Variants of a minibinder against the Trichoderma eliciting plant response-like protein

The target was the eliciting plant response-like protein from Trichoderma: MVSLHFFQVATILLSVSAETVTVTSEKLYDDPLRPLSEVACWRKNTGFMPNLNWKLQKDAGAFIGIPAIKGPGSAACFSCWEVNFDGVMKYFLALDGTKSDFVLSVKGIQSLTSEAQEFVTLDANATEVDVLNCGLSVYEIHAYDF

The starting design was a minibinder of 74 residues: SREEEREAYEYFLELVREAEREFGGGSRAASLVRRRLYRAFREVIAEPSLSGRERLERLREAFEAAMAEARRLQ

Folding the sequences together gives this model.
Amino acid sequence: MVSLHFFQVATILLSVSAETVTVTSEKLYDDPLRPLSEVACWRKNTGFMPNLNWKLQKDAGAFIGIPAIKGPGSAACFSCWEVNFDGVMKYFLALDGTKSDFVLSVKGIQSLTSEAQEFVTLDANATEVDVLNCGLSVYEIHAYDF
Amino acid sequence: SREEEREAYEYFLELVREAEREFGGGSRAASLVRRRLYRAFREVIAEPSLSGRERLERLREAFEAAMAEARRLQ
């Protein structure tokens, strides 16, 4: 008799932890020429991960600030996040630390709301997800390191 | 060093491809292994005290544990 208890363990692995968070905007994230040395995940002497050759915010595209990031030593740096607002889902690489809110550029918030205005606070579902969902940033990272 | 960090990244990619070969790249099993390896990669890069060899060993350990768990999903 095959034990069904082994399948219970596999079912637990399918759980995805989602969290309702406040998302606010930061206009500084919209400046394409702002150096990435300004974000919390920038290591003082080496910058980002070895294959990221990003220098300016335009290189990274739309990214997210999250409270789990405390500095460049945080394992939350470069985590991939799904942000879901009213069924609109977008993916952002985490590069910066915040006090309590999740923080997007104004353009990032506008991508979730279709509003062109500066109304900039949402309650959204945020979930850390497979890095493939941030795929343009992860697999292309080492292509820039040369 | 940047070279050692690059070696860790290349090894991470090699291990992801191995999982994708075994389970198929779109499978839940491959996704589990990829998520565990990426977390391990971020951790070894974030820890300045690790040698290049220790980084590779940590990645291998995470891979083996994740593969064992992923095979149980099958």

Every structure and outcome here came from prediction, and none was confirmed by experiment.

The binder met its site with two helices. On helix 2, Tyr38 lay against target Phe78 and Val131, while Arg34 formed a salt bridge with target Asp130, and Arg39 and Arg42 with target Glu128. On helix 1, Arg2 and Glu5 sat by target Arg43 and Pro50, and Leu13 touched target Tyr139. This design served as the first lead.

The first variant, p.Tyr38Phe, was a far poorer predicted binder. The binder's tyrosine had hydrogen-bonded to the backbone of target Phe78, in a strand. Phenylalanine kept the ring but lacked the hydroxyl, and the binder could no longer be placed with confidence. This suggested that a nonpolar ring alone was not enough here.

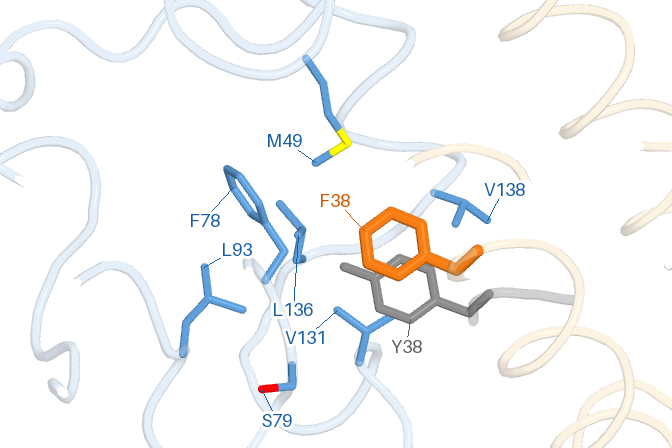
The p.Tyr38Phe mutation, with the old side chain in gray, the new one in orange and target residues, including Phe78 and Val131, in blue. Dashes in these pictures mark polar contacts in a single prediction; the text follows the consensus of the predictions, so the two can differ.

With p.Glu5Leu, in helix 1, predicted affinity was much higher. Glutamate had made a salt bridge with target Arg43 and rested against Pro50. The pose now shifted, and leucine lay against Phe146, the target's last residue. Binder Tyr9 also reached Phe146, and binder Phe12 and Leu13 gained contact with target Val138. Binder Arg2 left target Thr46 and Pro50 and moved away from the like charge of Arg43. Leucine probably favored an arrangement in which helix 1 covered the nonpolar side chains of the target's C-terminal loop. This variant became the current lead.

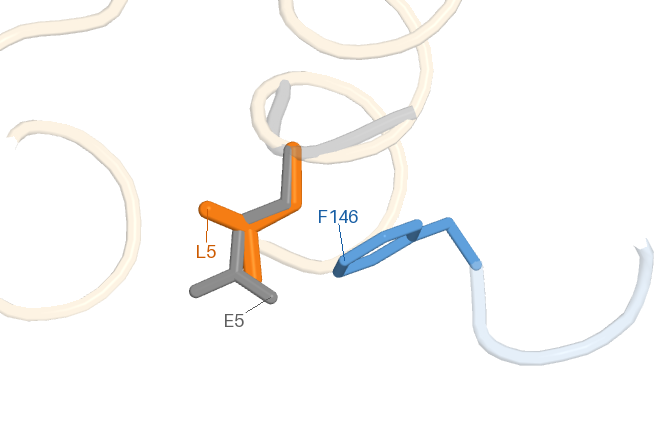
The p.Glu5Leu mutation beside target Phe146, with the old binder laid onto the new pose.

On that background, p.Arg6Asn + p.Tyr38Leu was expected to reduce affinity sharply. Binder Arg6 had leaned on target Phe146. Binder Tyr38 had nestled among target Val131, Val138 and His142, hydrogen-bonding to His142 and the Phe78 backbone. The shorter replacements may have fallen short of these partners, but no reliable arrangement emerged, and neither mutation could be blamed alone.

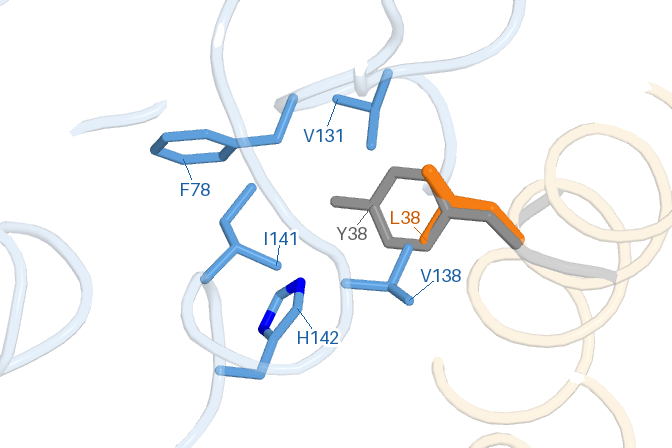
The p.Tyr38Leu mutation laid onto the lead's pose, near target Phe78, Val131, Val138 and His142.

The modelled interface deteriorated greatly with p.Phe41Asn. From helix 2, the phenylalanine had pressed against target His142 and Phe146, whereas asparagine made no lasting contact with the target. A small polar amide was presumably a poor substitute for a broad ring beside those aromatic side chains.

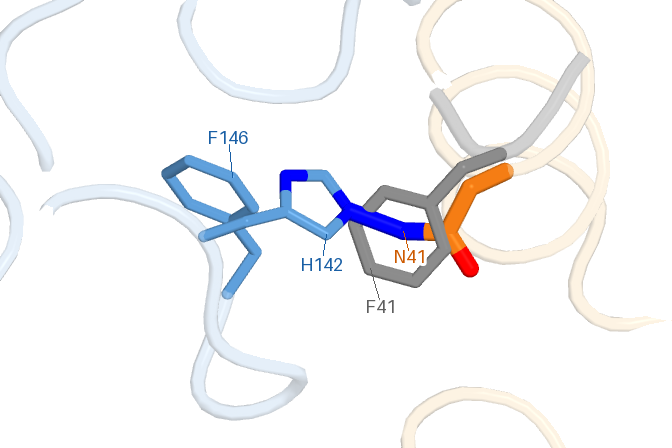
The p.Phe41Asn mutation with target His142 and Phe146.

For p.Arg6Met + p.Glu20Asp, both in helix 1, predicted affinity was far lower. Where arginine had rested on target Phe146, methionine only grazed Ala143. Aspartate preserved the hydrogen bond to target Tyr139 but lost the close packing that the longer glutamate had with it. Binder Tyr9 gained a hydrogen bond to the backbone of target Ile141, which evidently did not compensate. Either loss of aromatic contact could have mattered.

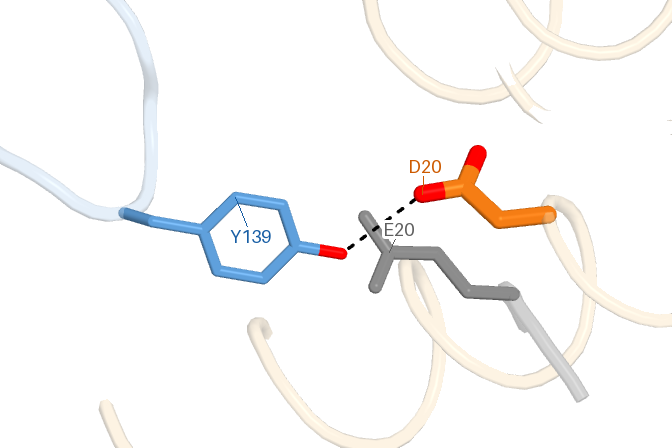
The p.Glu20Asp mutation beside target Tyr139.

The variant p.Leu32Lys was a much poorer predicted binder, and its position on the target was uncertain. This helix 2 leucine had no consistent partner on the target, so the contacts did not explain the result.

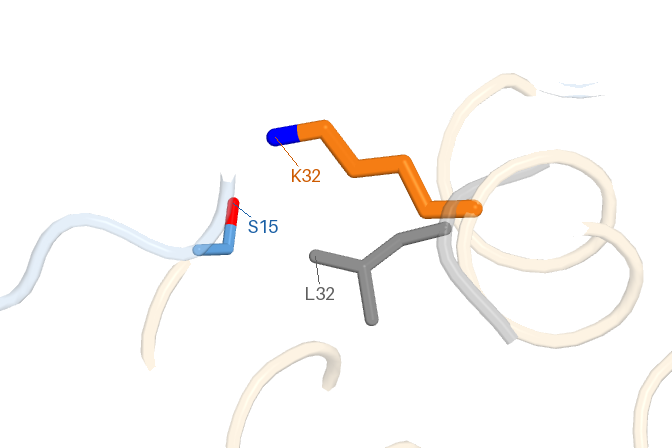
The p.Leu32Lys mutation overlaid on the lead's pose, with target Ser15.

Next, p.Val16Phe was expected to reduce affinity by a large margin. In helix 1, valine had only brushed target Val138 and Tyr139. Phenylalanine sat firmly against both, and binder Arg34 gained contact with target Leu132. These gains did not account for the decline, and they showed that more contact need not mean a better prediction.

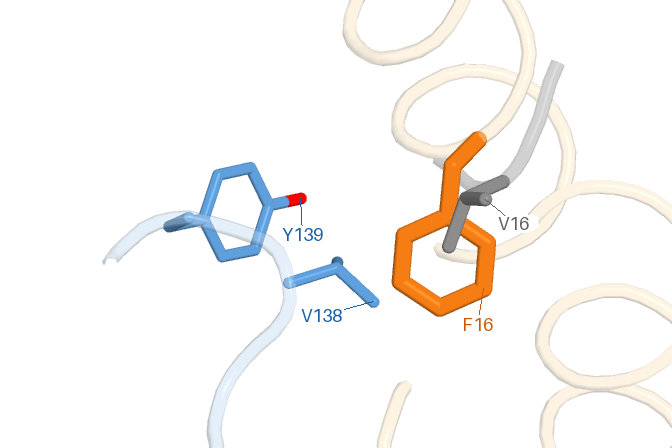
The p.Val16Phe mutation with target Val138 and Tyr139.

With p.Phe12Asp, the modelled interface deteriorated severely. The helix 1 phenylalanine had covered target Val138, and the variant had no dependable placement. Aspartate offered little nonpolar surface, and its charge would probably have been costly to bury against a valine.

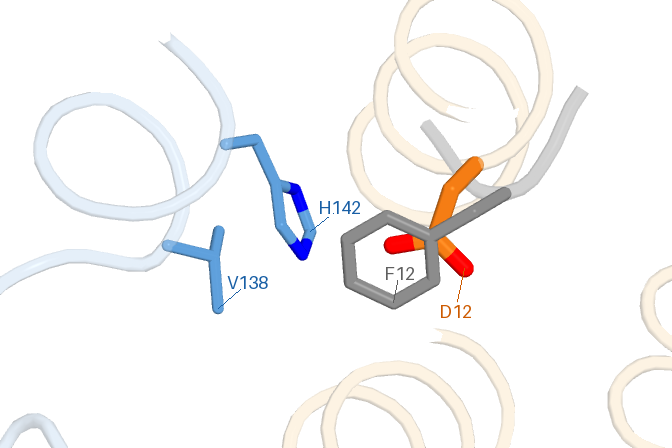
The p.Phe12Asp mutation near target Val138 and His142.

Predicted affinity was also much lower for p.Leu5Pro. Leucine had supplied a contact with target Phe146, and with proline the prediction did not settle on a binding mode. Proline has less reach and lacks the backbone hydrogen used in helical bonding, so it may have disturbed both the contact and helix 1.

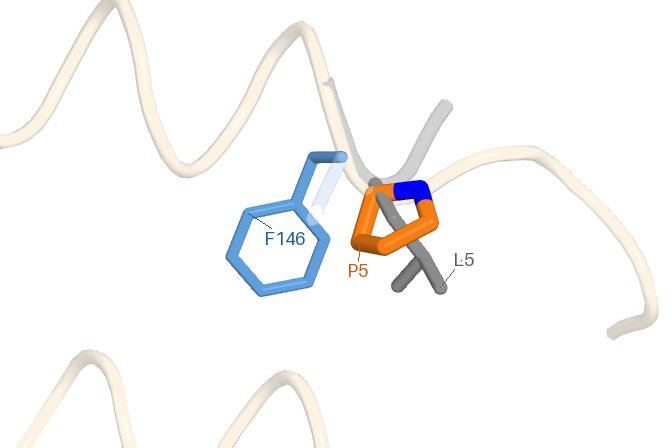
The p.Leu5Pro mutation set onto the lead's pose, beside target Phe146.

The pair p.Leu13Arg + p.Arg17Ala gave a far poorer predicted binder. Binder Leu13 had touched target Val138 and Tyr139, and Arg17, a helical turn away, had lain along Tyr139. One mutation brought charge to a nonpolar patch while the other removed a long supporting side chain. Either might explain why no convincing complex was predicted.

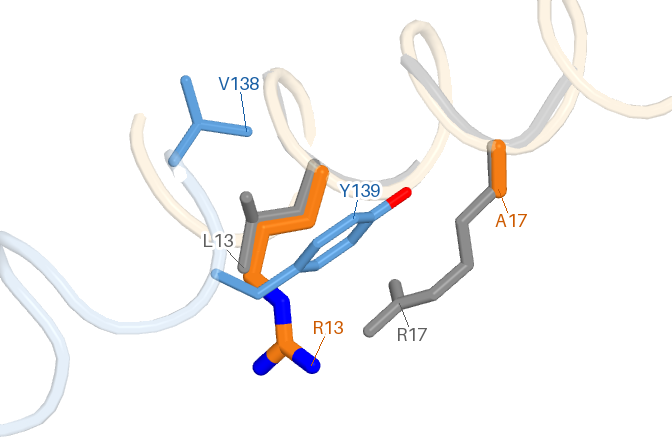
The p.Leu13Arg + p.Arg17Ala mutations laid onto the lead's pose, with target Val138 and Tyr139.

In helix 2, p.Arg39Tyr was expected to reduce affinity greatly. Arginine had formed a salt bridge with Glu128, on a target strand, and the variant could not be positioned reliably. The likely cost was that charge pairing, which neutral tyrosine could not supply.

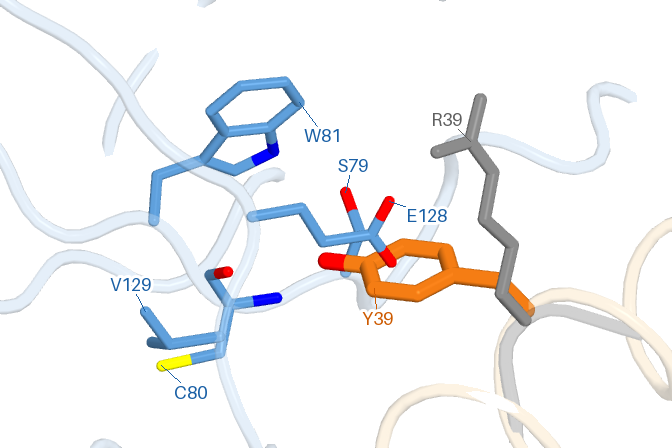
The p.Arg39Tyr mutation overlaid on the lead's pose, near target Trp81, Glu128 and Val129.

The modelled interface deteriorated sharply with p.Phe41Ser + p.Arg42His. Binder Phe41 had met target His142 and Phe146. Binder Arg42 had paired with target Glu128, touched Ala75 and Ser79, and hydrogen-bonded to the Ala75 backbone. Serine lacked the ring, and histidine lacked arginine's reach and dependable charge. The pose became uncertain, and the two effects could not be separated.

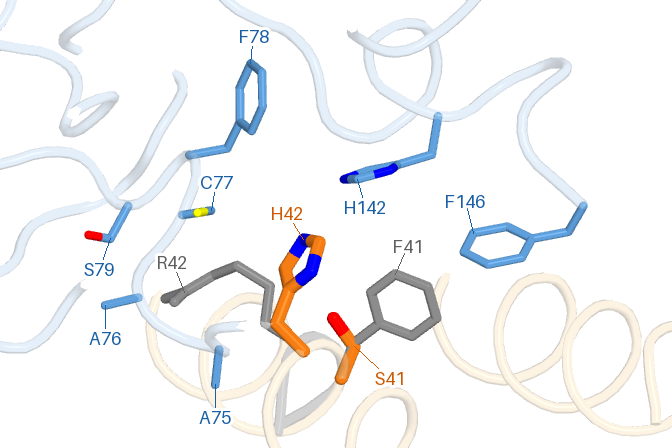
The p.Phe41Ser + p.Arg42His mutations set onto the lead's pose, with target Ala75, Ser79, His142 and Phe146.

For p.Arg2Glu, predicted affinity was far lower, with no trustworthy placement. At the start of helix 1, arginine had only skimmed target Phe146, so its contacts explained little. Repulsion between glutamate and the target's terminal carboxylate was one untested possibility.

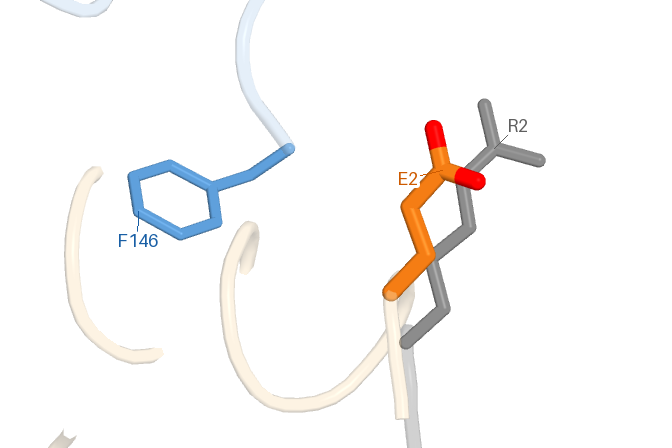
The p.Arg2Glu mutation laid onto the lead's pose, near target Phe146.

The combination p.Leu32Arg + p.Tyr38Phe was a much poorer predicted binder, whose orientation remained unresolved. Binder Leu32 had held no stable contact, while phenylalanine lacked the hydroxyl for hydrogen bonds to target Phe78 and His142. This echoed the earlier tyrosine result, although a positive charge at position 32 had also fared badly alone.

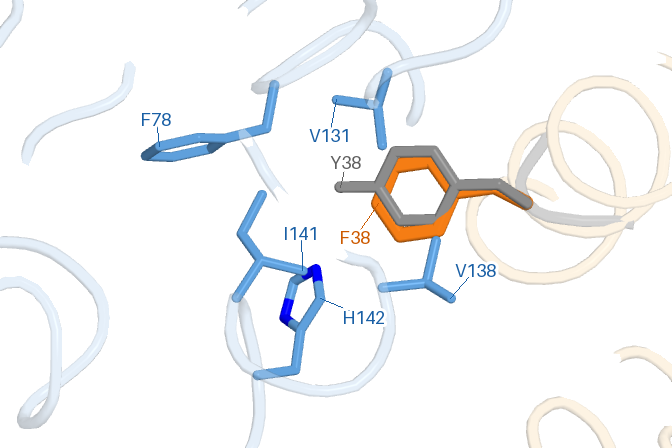
The p.Tyr38Phe mutation overlaid on the lead's pose, among target Phe78, Val131, Val138 and His142.

The variant p.Phe12Asn + p.Glu43Gln was expected to reduce affinity steeply, and it yielded no well-defined complex. Binder Phe12 had lain over target Val138, whereas Glu43, in helix 2, had scarcely reached target Ala75. Loss of the ring seemed the likelier cause, given the aspartate result, but neither mutation was tested alone.

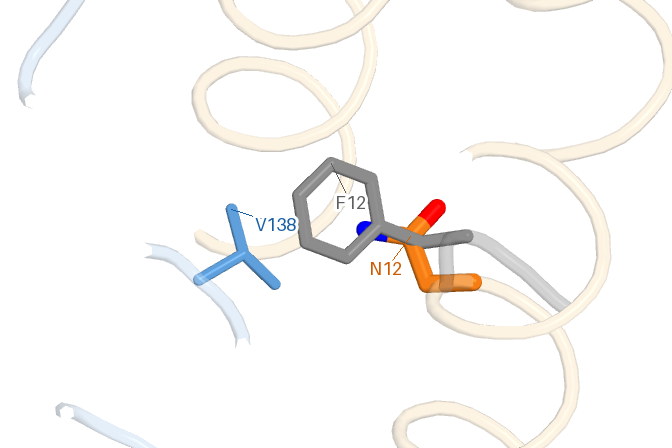
The p.Phe12Asn mutation beside target Val138.

With p.Leu13Val + p.Arg35Leu, the modelled interface improved. In helix 1, the smaller valine kept contact with target Tyr139 but gave up Val138. In helix 2, arginine had lain along target Val129 and Asp130, and leucine instead rested on Glu128 and Val129. Leucine may have suited the nonpolar parts of that stretch, while valine kept position 13 hydrophobic, but the credit belonged to the pair. Both mutations joined p.Glu5Leu in the current lead.

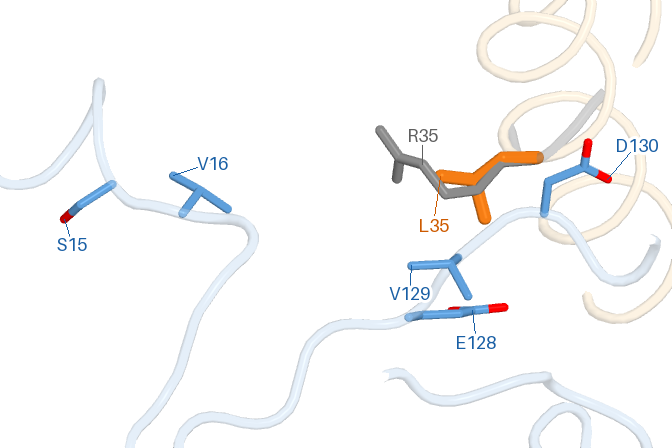
The p.Arg35Leu mutation with target Glu128, Val129 and Asp130.

Against this lead, p.Ser31Ala left predicted affinity about the same. The helix 2 serine had hydrogen-bonded to target Asp130, and alanine stayed in contact without that bond. The bond apparently added little, perhaps because binder Arg34 also engaged Asp130. Serine was retained.

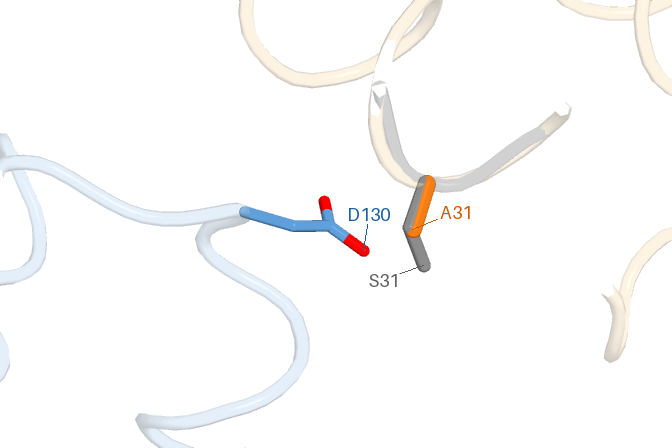
The p.Ser31Ala mutation beside target Asp130, with the old binder laid onto the new pose.

In helix 1, p.Tyr9Trp gave a comparable predicted binder. Tyrosine had hydrogen-bonded to the backbone of target Val138 and Tyr139 and touched His142, Ala143 and Phe146. Tryptophan lost those bonds but spread across Val138, Tyr139, His142 and Phe146. Its larger ring plausibly offset the loss, and the lead kept tyrosine.

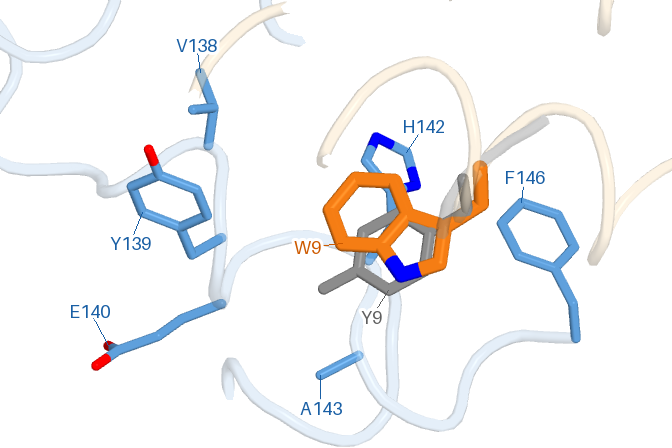
The p.Tyr9Trp mutation among target Val138, Tyr139, His142 and Phe146.

For p.Val16Trp + p.Tyr38Leu, predicted affinity was much lower, and the binder's placement was doubtful. In the current lead, binder Val16 touched target Val138, and Tyr38 sat against target Val131 and Val138, though without its earlier hydrogen bonds. Tryptophan may have been too bulky, or leucine too small. Both readings agreed with earlier variants.

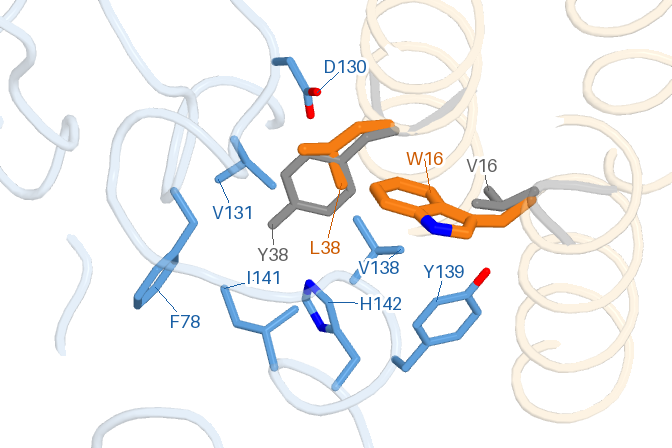
The p.Val16Trp + p.Tyr38Leu mutations set onto the lead's pose, near target Phe78, Val131, Val138 and Tyr139.

The best design overall, a far better predicted binder than the start and one with a confidently modelled interface, carried p.Glu5Leu + p.Leu13Val + p.Arg35Leu: SREELREAYEYFVELVREAEREFGGGSRAASLVRLRLYRAFREVIAEPSLSGRERLERLREAFEAAMAEARRLQ

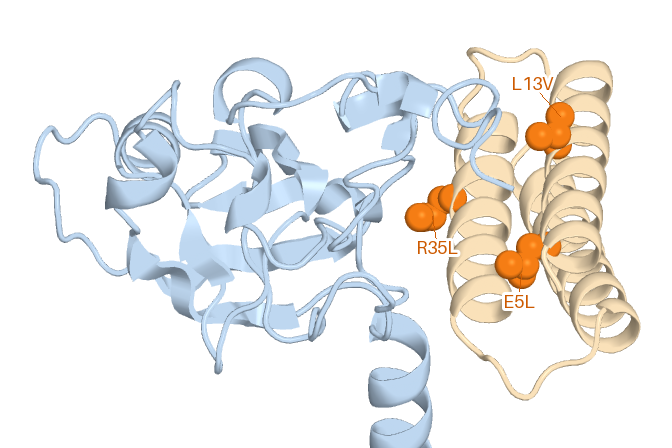
The whole final complex, with the target in pale blue, the binder in pale orange and side chains that differ from the start as orange spheres.

Taken together, the predictions favored a binder that covered the target's C-terminal loop with nonpolar and aromatic side chains. Binder Leu5 and Phe41 met target Phe146, with Arg2 and Arg6 alongside, and binder Phe12 covered target Val138. Position 9 accepted tyrosine or tryptophan, and valine served at positions 13 and 16, with binder Arg17 and Glu20 against target Tyr139.

On helix 2, the predictions favored tyrosine at position 38, where every variant with a replacement fared much worse. They also favored arginine facing the acidic Glu128 and Asp130 of the target, shown most directly at position 39 and suggested by contacts at 34 and 42. Leucine at 35 was favored together with valine at 13, while the hydroxyl at 31 was dispensable. The changes to avoid were small polar residues at 12 and 41, large rings at 16, proline or glutamate at 5, glutamate at 2 and positive charge at 32.